Engineer: The target is an FAD:protein FMN transferase from Streptomycetaceae, possibly a single domain of it.

Target sequence: MLRHAEPVMGTVFSIAVRDPGPGTAAALERIAERLHRIDAVFSTYRPDSDISRLDRGELVLDDCDPEVRAVLAACRDVAAETDGHFSERPGGRLDPSGWVKGWAVEQAAGLLRSSGARQYCVSGGGDVQTAGGPWRIGIADPRQPGLLAAVLAGDDLA

Starting binder: MIELEFYDSNGKLLEELKPEEEKETKNGYKPFKYTLEDEKGEYTLIALIQPYSKNEIRISIFFKFS

This is the structural model for those sequences.
């Protein structure tokens, strides 16, 4: 099993590949590059990101990276489906980072899949994408670090 | 359909999800909600689980307090 950890987007993205091959190392490098690009556009911790500048009124949507419009639209759809438990404006400020982390996980998984890997687990924050199995995923207690709230297990994931 | 098992922190089975038909959300997400408790009180775990492809699953976890 090959493992990689990439600190980005205010968290650590964790990647485990059970079936590494000749293209896996290159795919991990491309994943790191993609994750950092996503961070540059969408991070609320970077004052020069498109999201931060959009929120301050320093950019208009048409001048942002084209993906910003699509991501914000997707965030609104998820907010409706979760009864507002997810919001692109938590606390009133523009912050799509909850959805963006899941989207980043999806992008990383896609690069692994394109490299020929079929047995992997990618996680970032509270978002996970798996291929193959079995996988057991610990869900941390949201208020007590180091404790679990739940374990999600699937022997038939895929 | 996704076949999944949720366990609490003590290893007790909370729910077994089977490939039986349930109403899907507008965007194909399958939200599952659980009321859980820790020493700080009650909270809600929300899991969005999406079959991504034949071999892949996408999972997103959210929490709501109060």
């Amino acid at each position: 099993m090959l493992r990689h950890a990439e600190p980005v987007m205010g968290t650590v993205f964790s990647i485990a590949v059970r079936d590494p091959g000749p293209g896996t190392a290159a795919a991990l490098e491309r994943i790191a590059e993609r994750l950092h690009r996503i961070d540059a556009v969408f991070s609320t911790y970077r004052p020069d990101s498109d999201i931060s500048r959009l929120d301050r009124g320093e950019l208009v949507l048409d001048d942002c990276d084209p993906e910003v419009r699509a991501v914000l639209a997707a965030c609104r759809d998820v907010a409706a489906e979760t009864d507002g438990h997810f919001s692109e404006r938590p606390g009133g400020r523009l912050d799509p980072s909850g959805w963006v982390k899941g989207w980043a996980v999806e992008q990383a998984a896609g690069l692994l899949r394109s490299s020929g890997a079929r047995q992997y687990c990618v996680s970032g924050g509270g978002d996970v994408q798996t291929a193959g199995g079995p996988w057991r995923i610990g869900i941390a207690d949201p208020r007590q670090p180091g404790l679990l709230a739940a374990v999600l297990a699937g022997d038939d994931l895929a | 359909m996704i076949e999944l098992e949720f366990y609490d922190s003590n290893g007790k089975l909370l729910e077994e999800l089977k490939p039986e038909e349930e109403k899907e959300t507008k965007n194909g997400y399958k939200p599952f909600k659980y009321t859980l408790e820790d020493e700080k009180g009650e909270y809600t775990l929300i899991a969005l689980i999406q079959p991504y492809s034949k071999n892949e699953i996408r999972i997103s976890i959210f929490f709501k307090f109060s």

Where does the binder sit?

Analyst: Its strands pair with exposed target strands and reach the helices and loops on either side. Every structure and outcome here is a computed prediction, with no experimental check. Each mutant is compared with the template, the best design so far, and mutations always refer to binder residues.

Engineer: Take K33N with E56Y. K33 forms a salt bridge with the target's D83, while E56 forms one with R113 and hydrogen-bonds to Y120 and Q129.

Analyst: Predicted binding is reduced. N33 has no steady contact, and Y56 keeps only the target's R113, through packing and a hydrogen bond. Losing the charge pairs probably costs more than the ring supplies.

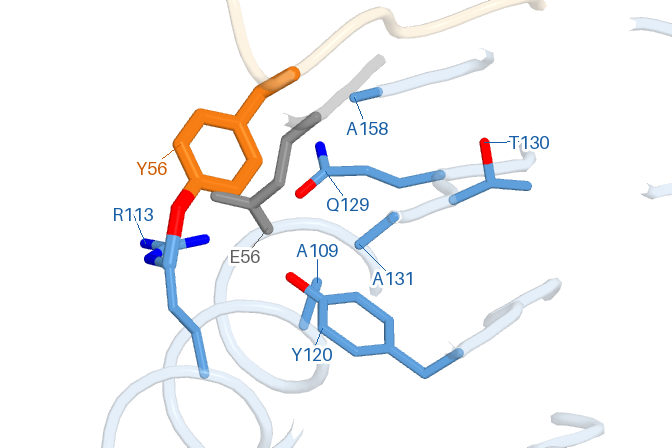
E56Y near the target's R113, Y120 and Q129, with the old side chain gray, the new one orange and target residues blue. Only one of the repeated predictions is pictured each time, with dashes for its possible hydrogen bonds; the text follows the consensus of the predictions, so the two can differ.

Engineer: What about F63M and F65Q? F63 rests on the target's I139 and P142, and F65 on P142 and R143.

Analyst: The pair is predicted to diminish binding. M63 retains only P142, and Q65 makes no lasting contact. Flat rings likely cover this proline-containing patch better than flexible chains do.

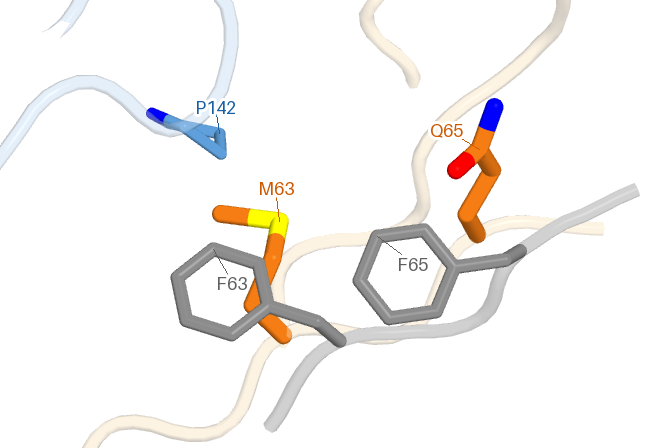
F63M and F65Q beside the target's P142, with the old binder overlaid on the new pose.

Engineer: And I2M with Y29R? I2 grazes the target's L157, and Y29, in a loop, has no steady partner.

Analyst: Predicted binding is improved, and this becomes the template. M2 lies against the target's D155 and D156, while R29 packs against W99 and forms a salt bridge with E81. Arginine suits an acid beside an aromatic ring, though either mutation could supply the gain.

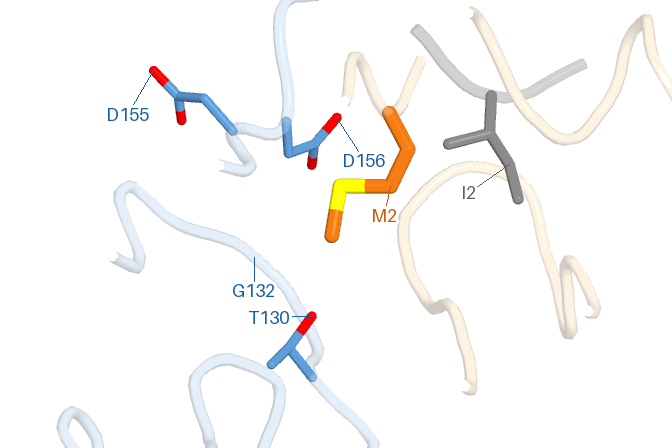
I2M near the target's D155 and D156, with the old binder overlaid on the new pose.

Engineer: Consider Y7F and R58Y. Y7 pairs its backbone with the target's V151. R58 touches W99 and Q129, hydrogen-bonds to the G102 backbone and forms a salt bridge with E106.

Analyst: This mutant has reduced predicted binding. F7 preserves the backbone pairing. Y58 hydrogen-bonds to the target's D127 but loses E106, so the missing positive charge is a plausible cause.

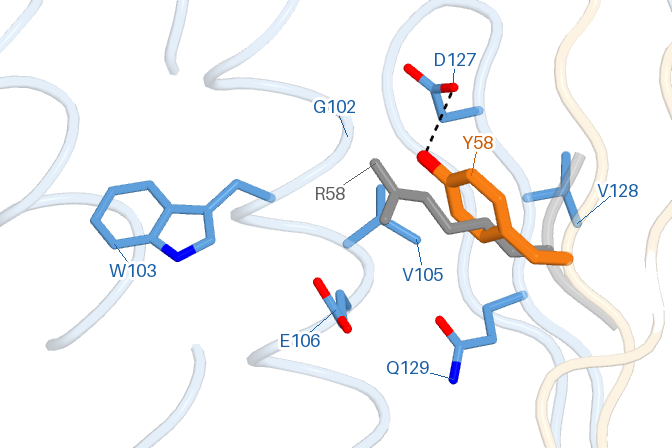
R58Y among the target's G102, E106, D127 and Q129.

Engineer: How do E3Y and I57A fare? E3 touches the target's L157 and pairs its backbone with D155. I57 pairs its backbone with T130.

Analyst: They are predicted to boost binding, and both enter the template. Y3 packs against the target's A153 and makes its backbone bond there, suggesting a realigned first strand. It also removes a negative charge near acidic target residues. A57 keeps the T130 bond, which needs no large side chain.

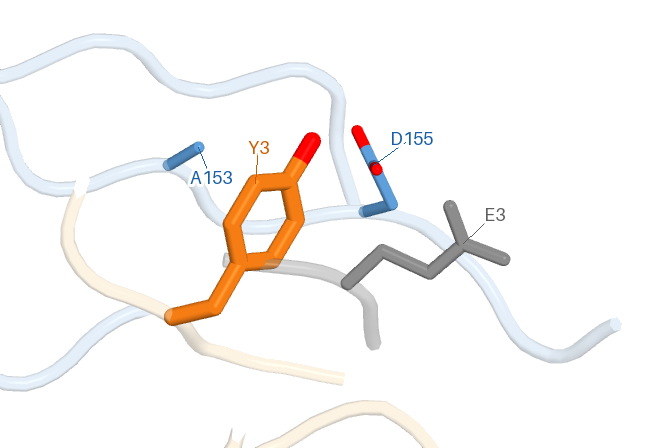
E3Y beside the target's A153 and D155, with the old binder overlaid on the new pose.

Engineer: Take K40L with L45I. K40 leans on the target's R143, and L45 just brushes A149 and A150.

Analyst: Predicted binding is reduced. L40 only skims the target's R143 and Q144, I45 has no steady contact, and the binder's G41 loses its backbone bond to R143. The loop seems to sit less snugly, though either mutation could be responsible.

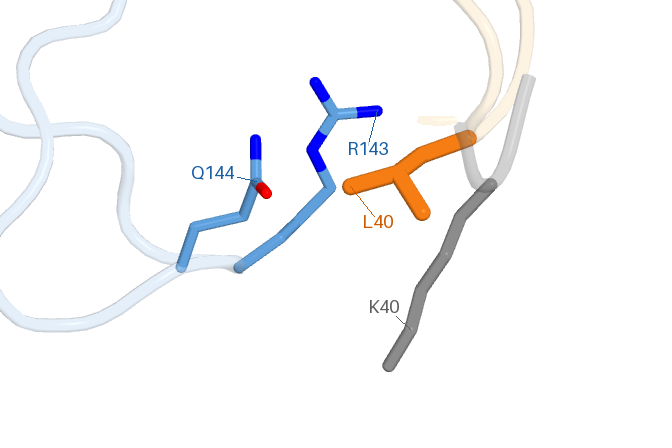
K40L near the target's R143 and Q144.

Engineer: What of L14V and N55T? L14 has no steady target contact. N55 touches the target's D156 and pairs its backbone with G132.

Analyst: Predicted binding is essentially unchanged, so the template stays. V14 is also out of contact, and T55 keeps the G132 bond, which may be why little changes.

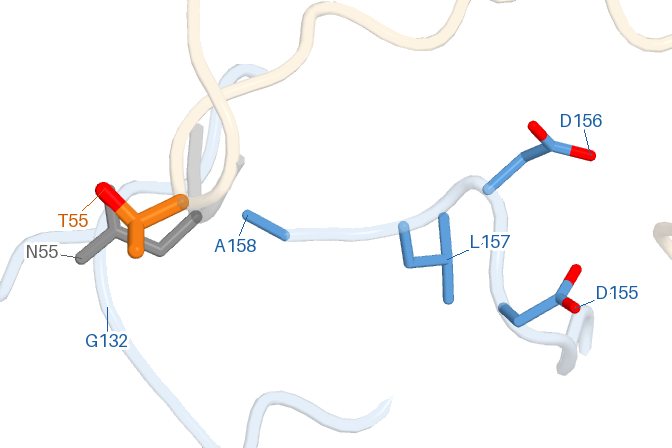
N55T near the target's G132 and D156.

Engineer: And E5V with K64E? E5 forms a salt bridge with the target's R136 and a backbone bond with V151. K64 lies against H85.

Analyst: These are predicted to diminish binding. E64 keeps the target's H85 and adds a hydrogen bond to it, but V5 loses R136 and pairs with A153 instead. The acid may help hold the first strand in register.

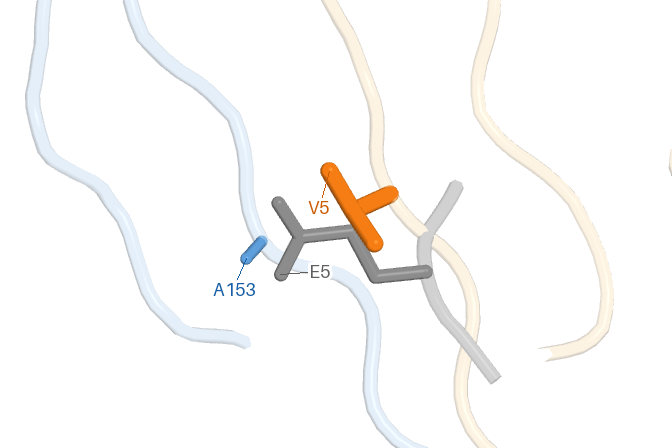
E5V beside the target's A153, with the old binder overlaid on the new pose.

Engineer: Consider L4R and R58M. L4 packs against the target's L152. R58 spans G102, V105 and Q129, with its salt bridge to E106.

Analyst: Here predicted binding is reduced. R4 hardly reaches the target's L152. M58 keeps much of the packing but neither the salt bridge nor the G102 hydrogen bond. Each swap appears mismatched, with charge placed at a hydrophobic spot and removed from an acidic one.

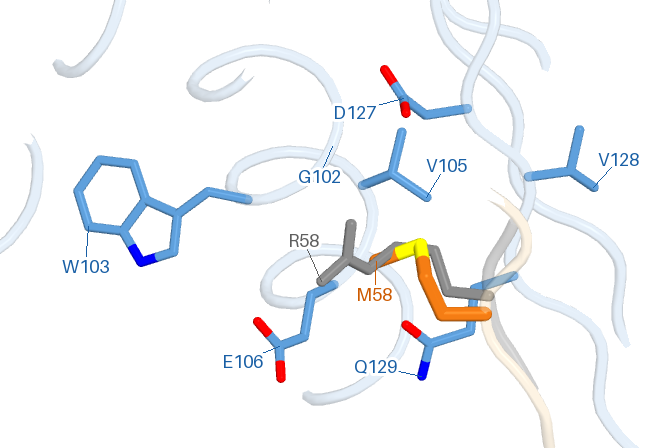
R58M among the target's G102, V105, E106 and Q129.

Engineer: What happens with R29L and E39D? R29 engages the target's E81 and W99, and E39 touches Q144.

Analyst: Predicted binding stays about the same, and the template is retained. L29 has no steady partner and D39 only grazes the target's Q144. R29's contacts therefore look dispensable, unless the binder's M2 compensates with its new packing on the target's A153, G154 and D156.

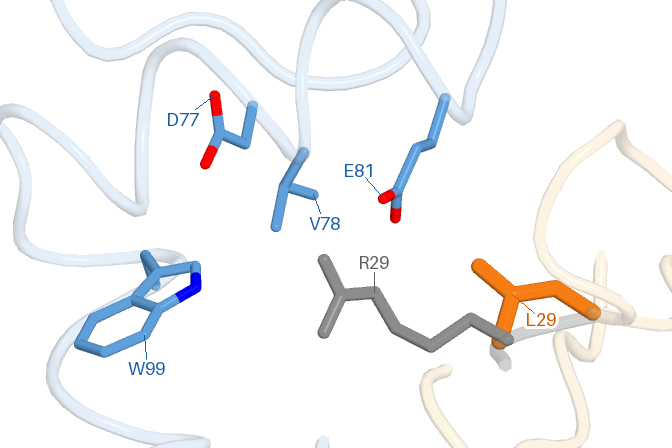
R29L near the target's E81 and W99.

Engineer: Take Y3N with D38E. Y3 pairs with and packs against the target's A153. D38 forms a salt bridge with R143 and touches Q144 and the like-charged D141.

Analyst: Predicted binding is sharply reduced. N3 loses the backbone bond and scarcely meets the target's A153. E38 keeps R143 but leaves D141 and Q144. Weaker strand pairing and a poorer loop fit may both contribute.

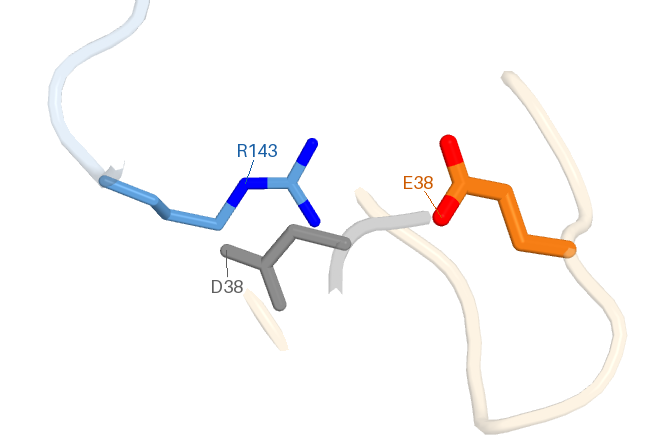
D38E beside the target's R143, with the old binder overlaid on the new pose.

Engineer: How about M2V and N55D? M2 now packs against the target's T130 and L152, and N55 meets G132 and D156.

Analyst: The combination is predicted to diminish binding. V2 touches the target's L157 instead, perhaps lacking methionine's reach. D55 keeps the G132 bond but brings negative charge near D155 and D156, where it may be repelled.

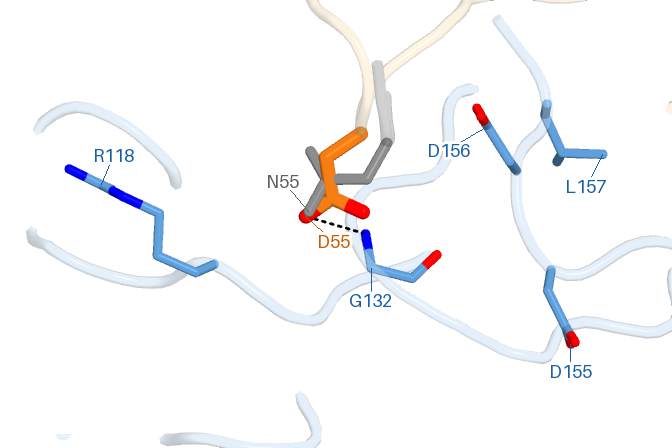
N55D near the target's G132, D155 and D156.

Engineer: And E5P with R58A? E5 holds the target's R136 and V151, while R58 reaches G102, V105, E106 and Q129.

Analyst: Predicted binding is greatly reduced. P5 loses the salt bridge and the backbone bond, and A58 touches only the target's Q129. Proline has no backbone NH for strand pairing, and alanine cannot reach the helix, so both are likely costly.

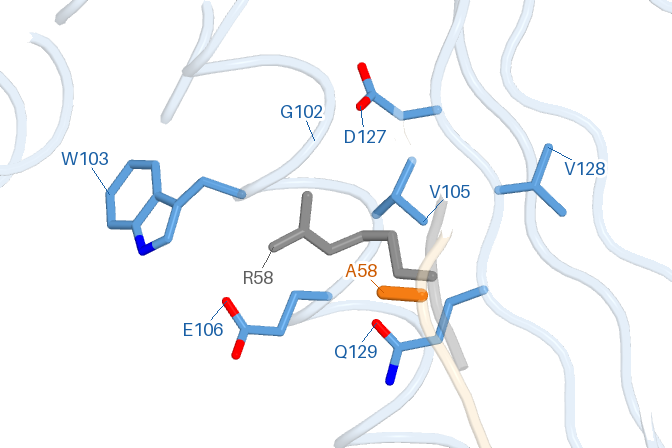
R58A among the target's G102, V105, E106 and Q129.

Engineer: Consider E56D and R58L. E56 links to the target's R113, Y120 and Q129, and R58 to the helix around E106.

Analyst: They are predicted to diminish binding substantially. D56 keeps the target's R113 and bonds to the G132 backbone, but loses Y120 and Q129. L58 retains only Q129. Length seems to matter here as well as charge.

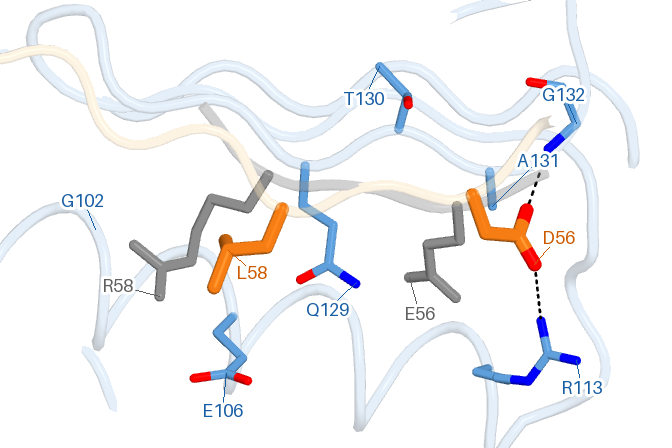
E56D and R58L near the target's E106, R113, Q129 and G132.

Engineer: What about E39I with R58Y? E39 rests on the target's Q144, and R58 has its salt bridge to E106.

Analyst: Predicted binding is heavily reduced, and the pose shifts. I39 has no steady contact. Y58 again hydrogen-bonds to the target's D127 and loses E106, suggesting that a neutral hydroxyl cannot replace arginine's charge.

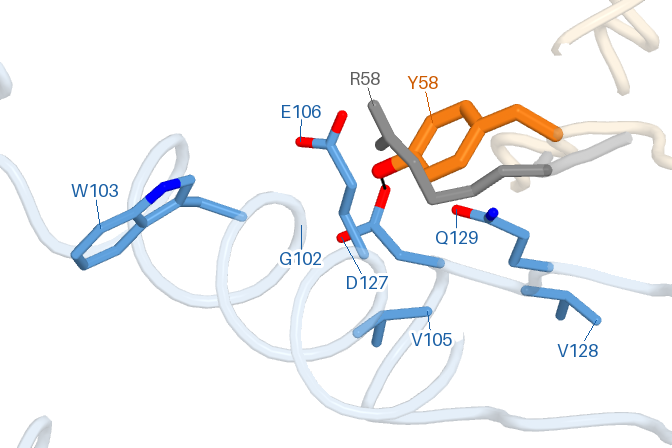
R58Y among the target's E106, D127 and Q129.

Engineer: Take L4K and E56W. L4 lies on the target's L152, and E56 sits among R113, Y120 and Q129.

Analyst: This mutant is predicted to diminish binding markedly. K4 only brushes the target's L152. W56 packs against R113, Q129 and A131 without the salt bridge or hydrogen bonds. Bulk is apparently a poor substitute for polar pairing.

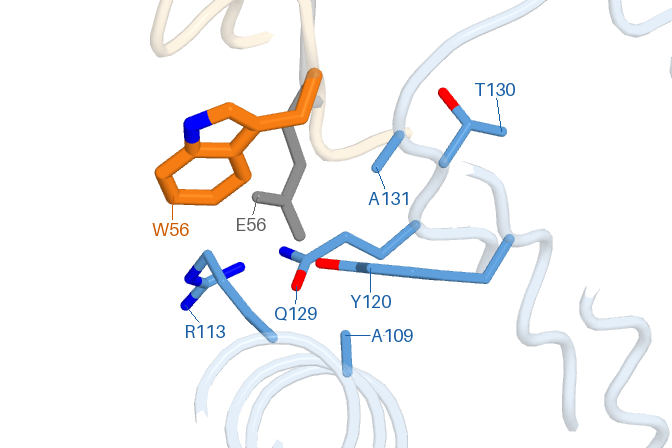
E56W among the target's R113, Y120, Q129 and A131.

Engineer: And D38W with K64H? D38 meets the target's D141, R143 and Q144, and K64 touches H85.

Analyst: Predicted binding is strongly reduced, with a shifted pose. W38 lies against the target's D141 and R143 but forms no salt bridge, and H64 loses H85. The large ring may displace the binder, outweighing any relief of repulsion from D141.

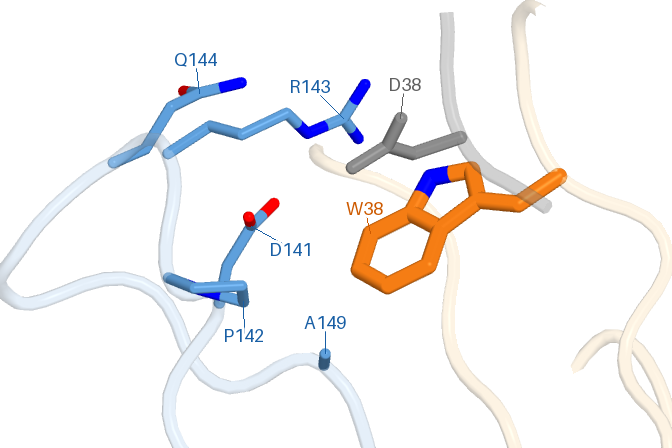
D38W near the target's D141, R143 and Q144.

Engineer: How do E39R and I61F do? E39 touches the target's Q144. I61 packs against I139 and pairs its backbone with G126.

Analyst: Predicted binding is reduced by a wide margin. R39 finds no partner, while F61 keeps the old contacts and adds packing on the target's G126. Those contacts hardly explain the drop. Crowding is possible, since the binder's L4, R29 and K33 lose contacts elsewhere.

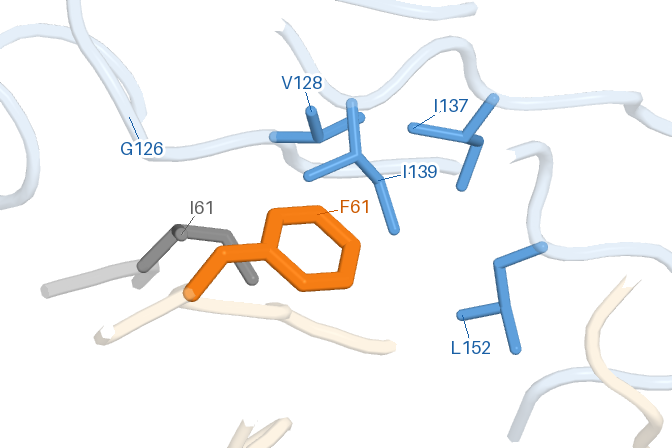
I61F among the target's G126, V128, I139 and L152.

Engineer: What about K40L with N55T? K40 leans on the target's R143, and N55 meets G132 and D156.

Analyst: Together they are predicted to boost binding, giving a new template. L40 packs against the target's R143 without bringing a like charge, and T55 keeps the G132 bond. That charge relief may help, but neither mutation was part of a gain with its earlier partner, and the contacts leave the difference largely unexplained.

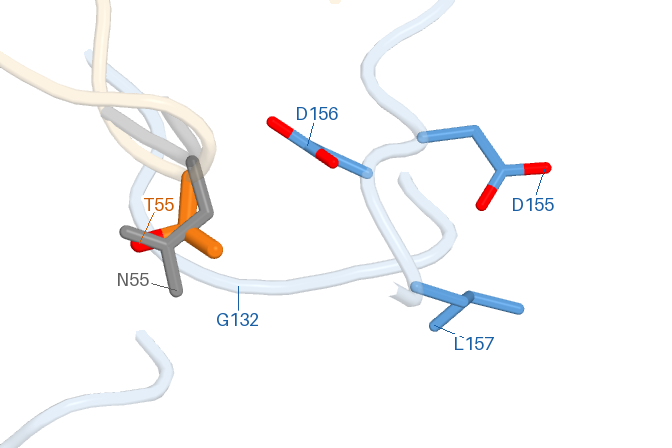
N55T beside the target's G132, D155 and D156.

Engineer: Which design is best overall?

Analyst: That one, carrying I2M, E3Y, Y29R, K40L, N55T and I57A. Its predicted binding is greatly improved over the start, and its modelled interface is confident.

Final binder: MMYLEFYDSNGKLLEELKPEEEKETKNGRKPFKYTLEDELGEYTLIALIQPYSKTEARISIFFKFS

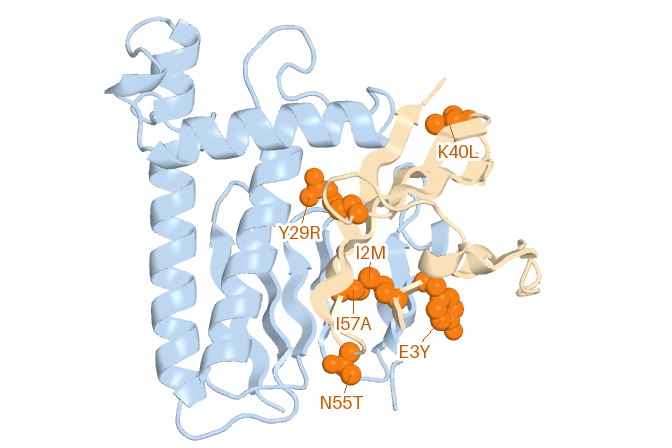
The whole final complex, with the target pale blue, the binder pale orange and side chains that differ from the start as orange spheres.

Engineer: So what does this target want from a binder?

Analyst: The predictions favor backbone pairing with two target strands: the binder's first strand along V151 to D155, and binder residues 55 to 61 along G126 to G132. Around these they favor long, oppositely charged side chains: E56 for the target's R113, E5 for R136, and R58 for the acidic patch, where it finally pairs with D127 and packs against E106. The short acid D38 suits the target's R143.

For packing, they favor the binder's M2 and L4 on the target's L152, Y3 on A153, I61 on I139, and the rings of F63 and F65 on P142. Alanine suffices at binder position 57, and 29 looks tolerant.

Since mutations came in pairs, individual effects remain inferences. Still, the predictions argue against replacing R58, shortening or neutralizing E56, positive charge at binder position 4, proline at 5, an acid at 55, and bulky rings at 38 or 61.